The target is the toxin CcdB from Pseudomonadota.

Target sequence: MARFDIFRMGDALVLDCQADLLSDLPTRIVVPLLPKQKAPPAKKVLNPIFRIDQAEYVLATEFVACVDRRELGAWIGTLSHCERDVVGALNLLLTGF

Starting minibinder sequence: SLLREIDAVEQHFPDSPAAGYARRRTQRLRDAVRGGDYADDSVRLILSLAVSTARVMERAAAQ

Structure prediction before any mutation:
């Protein structure tokens, strides 16, 4: 698994935000990906919107969580090409910039 | 209701410092439910993530 891989958890999707250097930890830092229609209006920098398999998803950055890596299910894809937007959201959450 | 589901999950948190963190996360989730346009399955996902984080913290504290 690599940073910004998309995994299934139950019927939902999460984004793996763990740095590749720290991939040996038994835990992963993940952010839920919510279908756009199932979340409140996205805040510009905090909640970027991504298209995944013909649907739009909101990165719910404020609900970042730490899970056991064994809870991550099927690999769905990657948002590695969207690194700037994901890192921007995490930086806003964690540092205010 | 979703608020009752959150309450029911919290009642199973152990009396530990890790559970204190998890209760603060579920309180933020209650605020989101009361004020927002989250669908039920989005709320349930976020709740499950709070539970997962609490379990990780409990395992770390027991070591």
């Amino acid at each position: 698994m690599a940073r910004f891989d998309i995994f299934r958890m139950g019927d939902a999707l999460v984004l793996d935000c763990q740095a590749d250097l720290l991939s040996d930890l038994p835990t992963r830092i993940v952010v839920p990906l919510l279908p756009k229609q199932k979340a409140p209006p996205a805040k510009k920098v905090l909640n970027p919107i991504f298209r995944i398999d013909q649907a739009e998803y909101v990165l719910a950055t404020e609900f970042v969580a730490c899970v056991d890596r064994r809870e991550l299910g099927a690999w769905i894809g990657t948002l590695s090409h969207c690194e700037r937007d994901v890192v921007g959201a995490l930086n806003l959450l964690l540092t205010g910039f | 209701s979703l608020l009752r589901e959150i309450d029911a999950v919290e009642q199973h948190f152990p009396d530990s410092p890790a559970a204190g963190y998890a209760r603060r996360r579920t309180q933020r989730l209650r605020d989101a439910v009361r004020g927002g346009d989250y669908a039920d399955d989005s709320v349930r996902l976020i709740l499950s993530l709070a539970v997962s984080t609490a379990r990780v913290m409990e395992r770390a504290a027991a070591q």

All structures, and the effects judged from their interfaces, are computed predictions rather than measurements.

The first design makes two replacements in the starting binder, Y38E and S52L. Tyr38 lies in a loop against target Leu34, Ala39, Pro40 and Phe63, while Ser52, in helix 3, touches target Val67 and hydrogen-bonds to Glu71. The pair is predicted to impair binding severely, and no reliable complex emerges. Putting a carboxylate on a nonpolar patch and removing a hydroxyl beside Glu71 could each be costly.

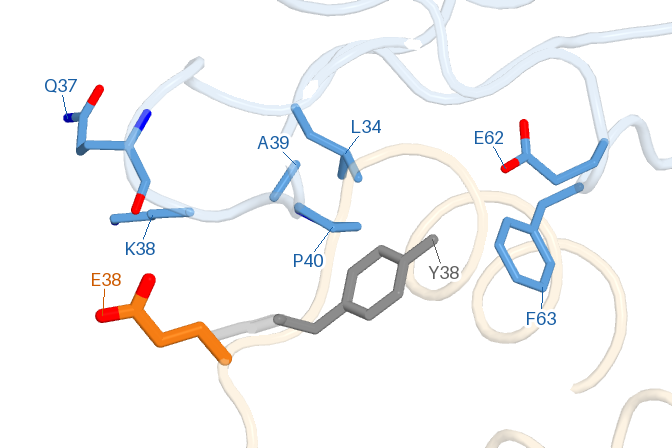
Y38E overlaid on the earlier pose, with the old side chain gray, the new one orange and target residues, including Leu34, Pro40 and Phe63, blue. Here and below, any dashes link polar atoms that lie close in one sampled model; the text follows the consensus of the predictions, so the two can differ.

S52Y, also made in the starting binder, changes only the serine beside target Val67 and Glu71. The result is a much poorer predicted binder that cannot be placed with confidence. Tyrosine keeps a hydroxyl, but its rigid ring may fit badly here.

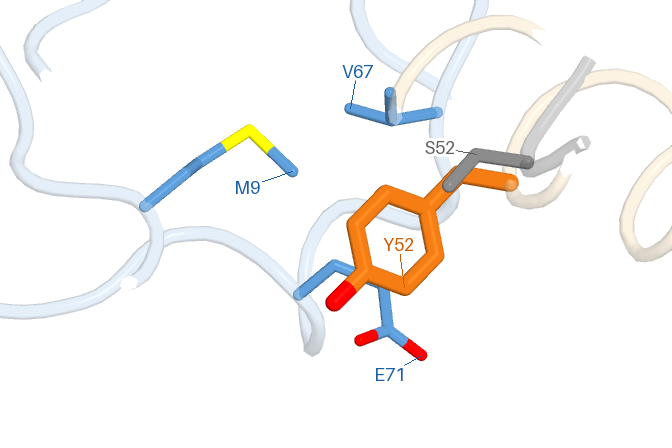
S52Y beside target Met9, Val67 and Glu71.

T53L replaces a helix 3 threonine that rests on target Cys66 and hydrogen-bonds to its backbone. This design scores far below the start, and its position on the target is uncertain. Leucine is larger and lacks a hydroxyl, so it probably disrupts a close polar approach to the target strand.

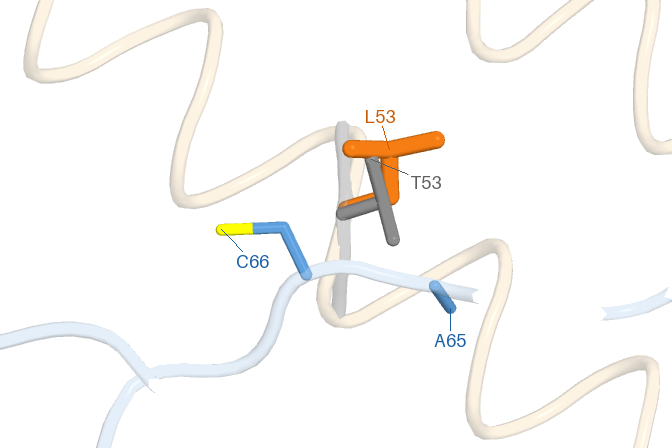
T53L with target Ala65 and Cys66.

S52K puts lysine in place of the serine that contacts target Val67 and Glu71. The predicted gain is large, and this design becomes the running best. Lys52 lies along target Met9, Val67 and Glu71 and forms a salt bridge with the glutamate. Its flexible chain seems suited to covering nonpolar surface while delivering a positive charge beyond it.

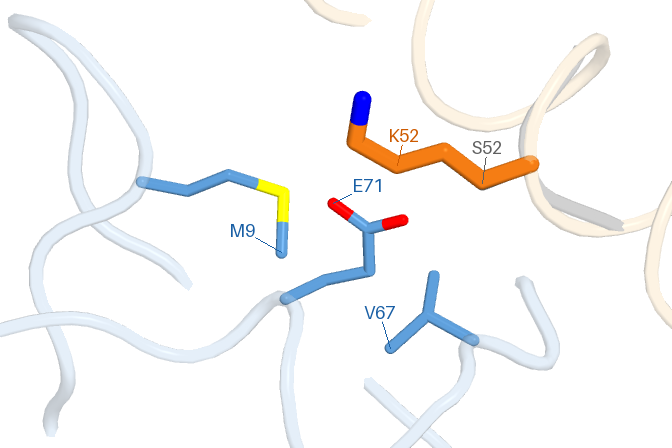
S52K among target Met9, Val67 and Glu71.

With Lys52 carried forward, D41Y replaces the helix 3 aspartate that forms a salt bridge with target Lys38. It is predicted to diminish binding sharply. Tyr41 touches target Ala12, Pro35 and Lys38 and hydrogen-bonds to the backbone of Asp11. Elsewhere, binder Val56 reaches target Asp68, while binder Tyr38 leaves target Leu34. The added contacts apparently cannot repay the lost charge pair and loop packing.

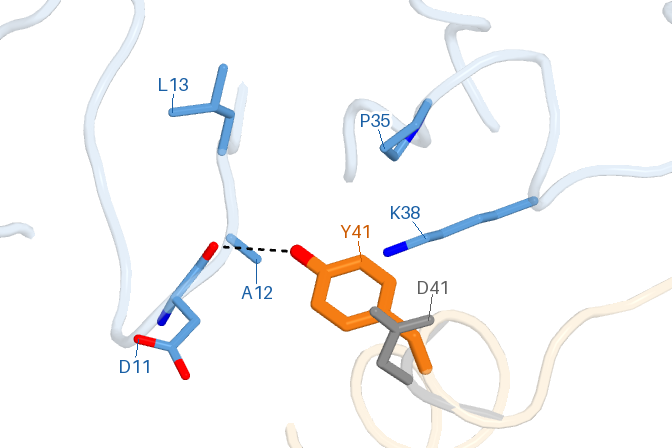
D41Y near target Asp11, Ala12, Pro35 and Lys38.

L49Q and R59K both alter helix 3, where Leu49 sits against target Met9, Pro32 and Ala65 and Arg59 forms a salt bridge with target Asp68. The design scores far below the running best and has no dependable binding geometry. Because lysine preserves the charge, the likelier cause is a polar amide on the hydrophobic patch, although neither replacement is tested alone.

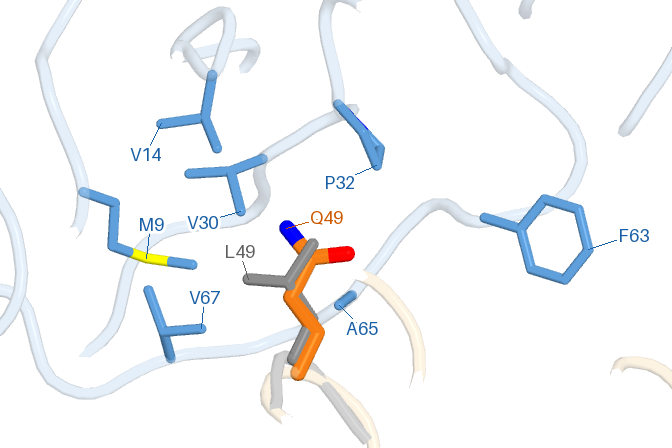
L49Q with surrounding target residues, including Met9, Pro32 and Ala65.

V56W enlarges a helix 3 valine that contacts target Thr27, Cys66 and Val67. A large predicted loss follows. Trp56 keeps target Thr27 but meets Pro26 and Asp68 instead of Cys66 and Val67, suggesting that the indole is too big for the space valine occupies.

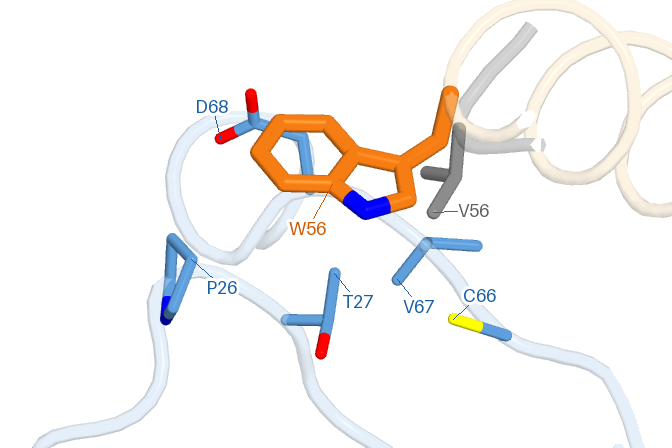
V56W with target Pro26, Thr27, Cys66, Val67 and Asp68.

The next design combines R25Q and R59H. Arg25, in helix 2, hydrogen-bonds to the backbone of target Val64, and Arg59 pairs with target Asp68. Predicted binding is essentially unchanged, and the running best stands. Neither new residue holds a steady target contact, so both arginine interactions appear dispensable.

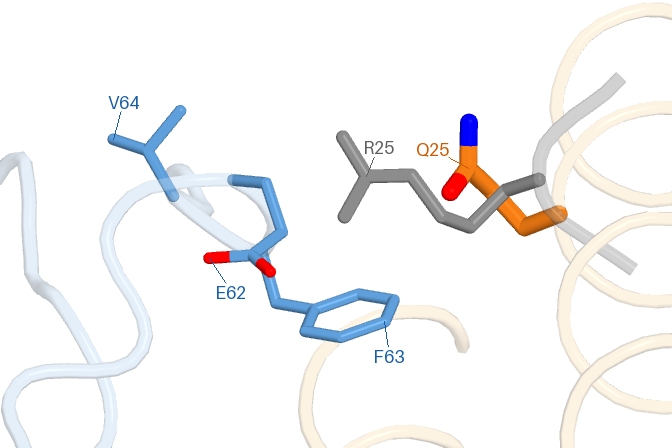
R25Q near target Glu62, Phe63 and Val64.

R25V substitutes valine for the same arginine, the partner of the target Val64 backbone. This is a poorer predicted binder than the running best. Val25 touches target Phe63, and binder Tyr21 takes over the hydrogen bond. Since glutamine is tolerated without that bond, the contacts do not explain the loss; valine's low helix propensity may contribute.

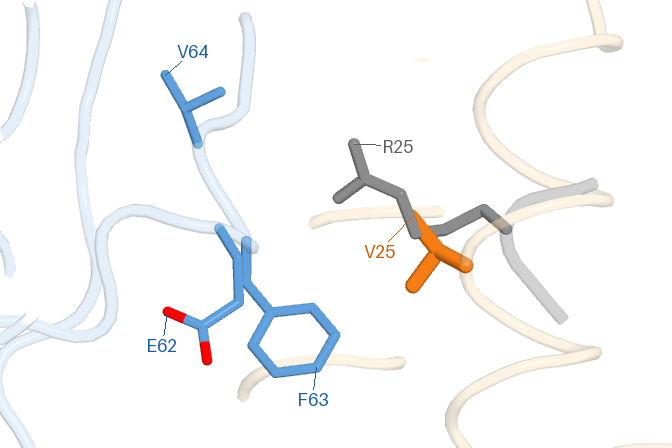
R25V near target Glu62, Phe63 and Val64.

A19P and D37Q change a helix 2 alanine with no stable target contact and a loop aspartate that only grazes target Lys38, Ala39 and Pro40. Together they are predicted to impair binding greatly. Contacts at both positions stay as they were. Proline, which lacks a backbone amide hydrogen, may instead disturb the binder's helix.

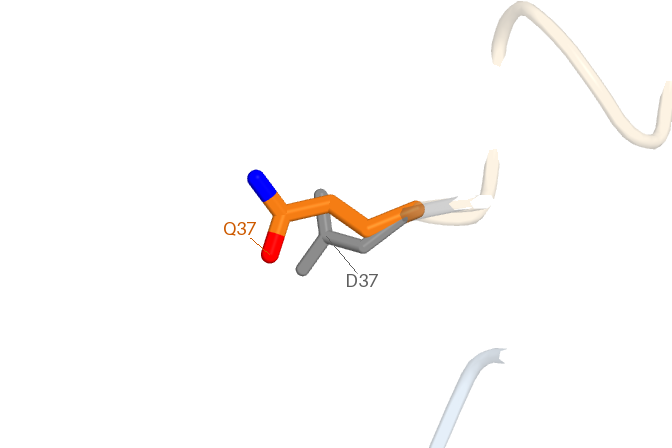
D37Q, with no target residue near enough to be drawn.

R28Q comes together with L45F. Arg28, in helix 2, hydrogen-bonds to the backbone of target Glu62, and Leu45, in helix 3, contacts target Ala12 and Pro32. The design is a better predicted binder, and both replacements enter the running best. Phe45 keeps the leucine's partners and adds target Met9 and Val14, while binder Gln28 and Leu29 settle against target Phe63. Fuller nonpolar packing at either site could account for the gain.

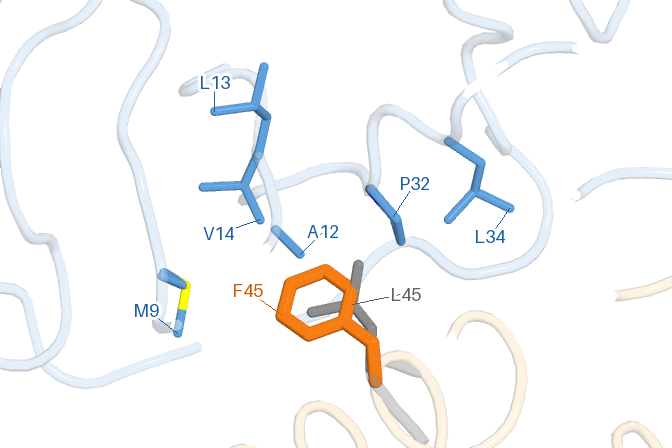
L45F among target residues including Met9, Ala12, Val14 and Pro32.

K52Y and V56L replace the lysine paired with target Glu71 and the valine on target Thr27, Cys66 and Val67. The predicted loss is large. Both new residues keep the same neighbors, but Tyr52 offers Glu71 a hydrogen bond in place of a salt bridge. Binder Thr53 also loses its packing against target Cys66, and binder Arg59 approaches the like-charged target Arg70. Lost charge pairing and added bulk are both plausible causes.

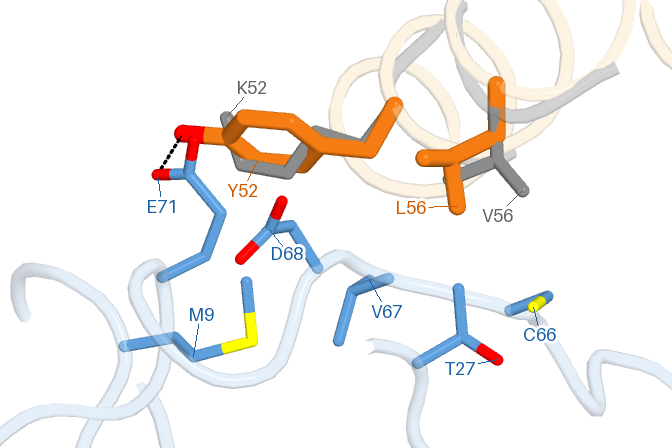
K52Y and V56L with target Met9, Thr27, Cys66, Val67, Asp68 and Glu71.

A39G and L49A shorten two side chains. The binder's loop residue Ala39 touches target Lys38 and shares a backbone hydrogen bond with it, while Leu49 covers target Met9, Pro32 and Ala65. This design scores far below the running best. Gly39 keeps only the hydrogen bond, and Ala49 scarcely reaches Met9 and Ala65, although binder Phe45 adds target Leu13. An underfilled hydrophobic patch is a likely cost, perhaps compounded by a looser loop.

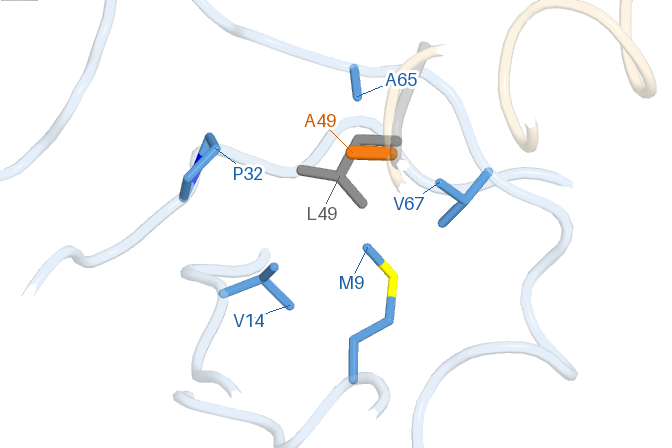
L49A with target Met9, Val14, Pro32, Ala65 and Val67.

A39K and F45R introduce positive charges at the alanine beside target Lys38 and the phenylalanine on target Met9, Ala12, Val14 and Pro32. They are predicted to diminish binding strongly, leaving no trustworthy arrangement of the two chains. Arg45 would bring charge into a nonpolar site, and binder Lys39 might repel target Lys38.

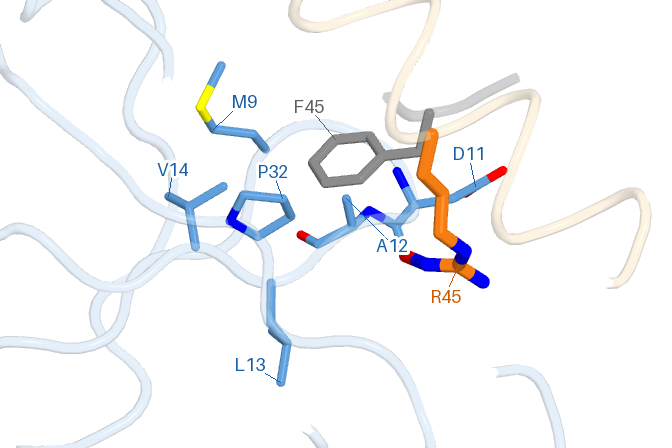
F45R with target residues including Met9, Ala12, Val14 and Pro32.

Q28H and A39E alter the glutamine on target Phe63 and the alanine on target Lys38. The outcome is a predicted loss. His28 contacts target Glu62 and Phe63, and Glu39 retains the alanine's interactions without forming a salt bridge to Lys38. These contacts offer no clear explanation.

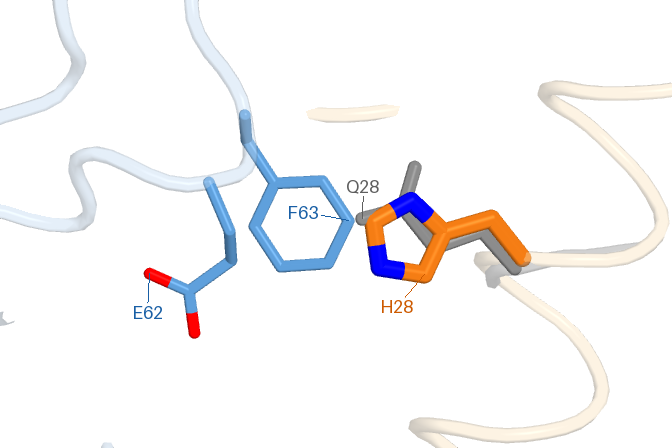
Q28H beside target Glu62 and Phe63.

A19S is paired with D37Q, at the alanine lacking a steady target partner and the aspartate that skims target Lys38, Ala39 and Pro40. The design scores about level with the running best and is not kept. Gln37 now rests on target Pro40, while Ser19 makes no lasting contact. This tolerance points toward proline as the problem in the earlier A19P design.

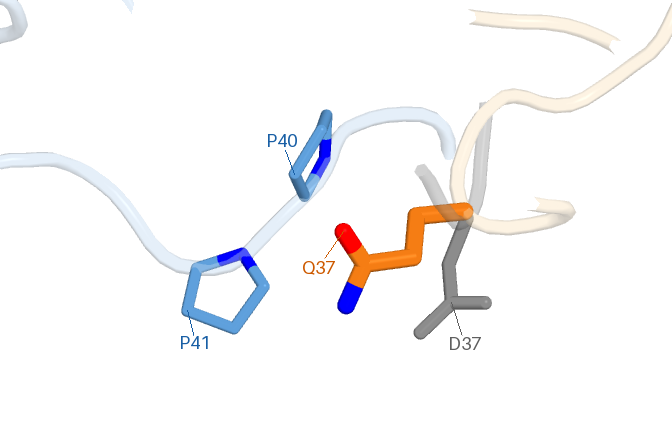
D37Q near target Pro40 and Pro41.

R59H, now alone, replaces the arginine that pairs with target Asp68. There is no appreciable predicted change, and Arg59 stays. His59 has no persistent target contact, which suggests that this salt bridge near the helix end contributes little.

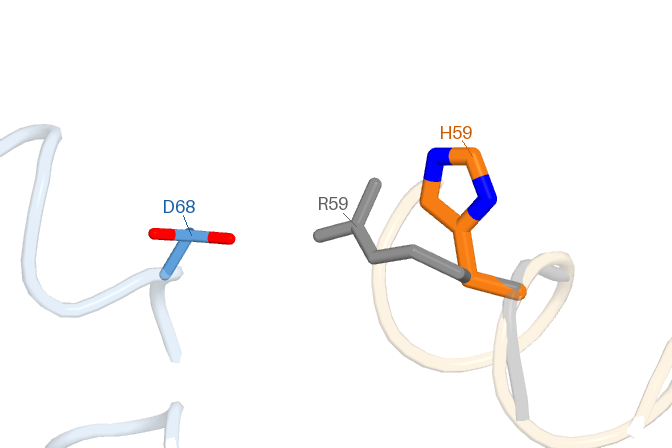
R59H with target Asp68.

P14R and D37Q change two loop residues, a proline without steady target contact and the aspartate at the fringe of target Lys38, Ala39 and Pro40. The combination is predicted to improve binding and becomes the running best. Gln37 again meets target Pro40, while Arg14 finds no consistent partner. The same Pro40 contact brings no gain alongside A19S, so Arg14 may act through loop shape or overall charge, but it is never tested alone.

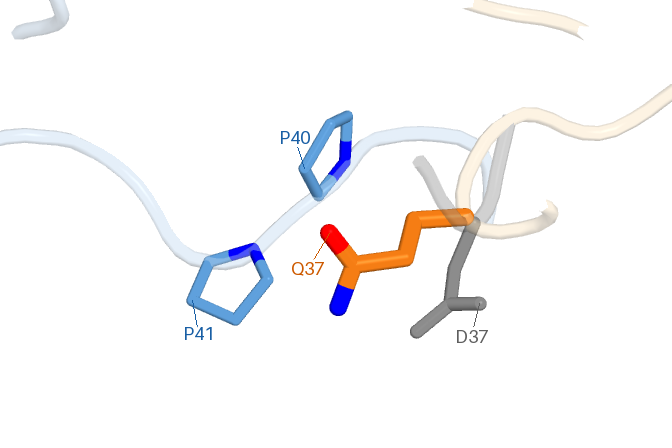
D37Q alongside target Pro40 and Pro41.

T53V and V56L replace the threonine hydrogen-bonded to the backbone of target Cys66 and the valine on target Thr27, Cys66 and Val67. This is a far poorer predicted binder. Val53 touches target Ala65 and Cys66 without the hydrogen bond, and Leu56 keeps the valine's partners. The missing hydroxyl would fit the T53L result, but V56L appears in two designs with large losses and may share responsibility.

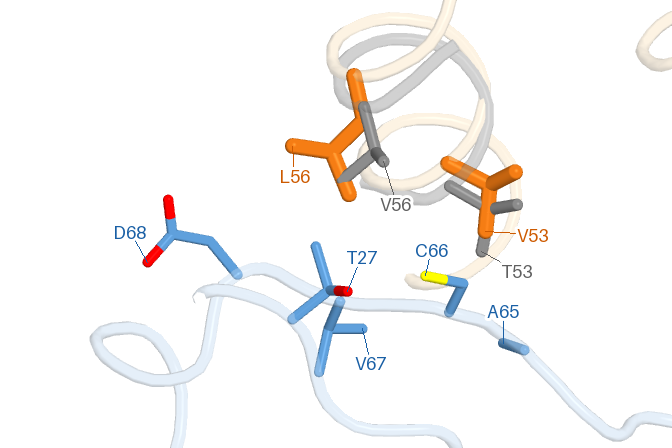
T53V and V56L with target Thr27, Ala65, Cys66, Val67 and Asp68.

The best design overall carries P14R, R28Q, D37Q, L45F and S52K. It scores far above the start, and its interface is predicted with confidence.

Final sequence: SLLREIDAVEQHFRDSPAAGYARRRTQQLRDAVRGGQYADDSVRFILSLAVKTARVMERAAAQ

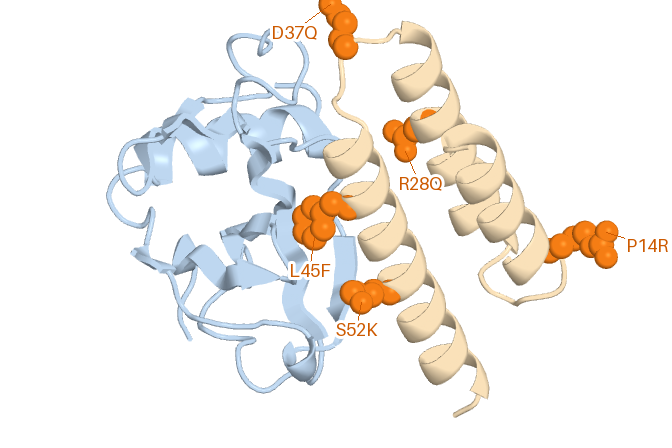
The whole final complex, with the target pale blue, the binder pale orange and side chains that differ from the start as orange spheres.

Against CcdB, the predictions favor a binder whose helix 3 combines closely fitted hydrophobic residues with specific polar partners. Phe45, introduced together with Gln28, and Leu49 cover the target patch formed by Met9, Ala12, Val14, Pro32 and Ala65. Complementary charges flank them, with binder Asp41 facing target Lys38 and binder Lys52 facing target Glu71. Near target Cys66, the preference is for a small hydrogen-bond donor at binder position 53 and a compact valine at 56. In the binder's loop, Tyr38 covers target Leu34, Pro40 and Phe63, and Ala39 holds the backbone of target Lys38, though both are varied only in paired replacements.

The predictions disfavor aromatic residues at binder positions 41, 52 and 56, loss of the hydroxyl at 53, and valine at 25. Paired replacements also argue, less directly, against charge at 38, 39 or 45, a polar or small residue at 49, and proline at 19. The polar contacts of binder Arg25 and Arg59 appear optional.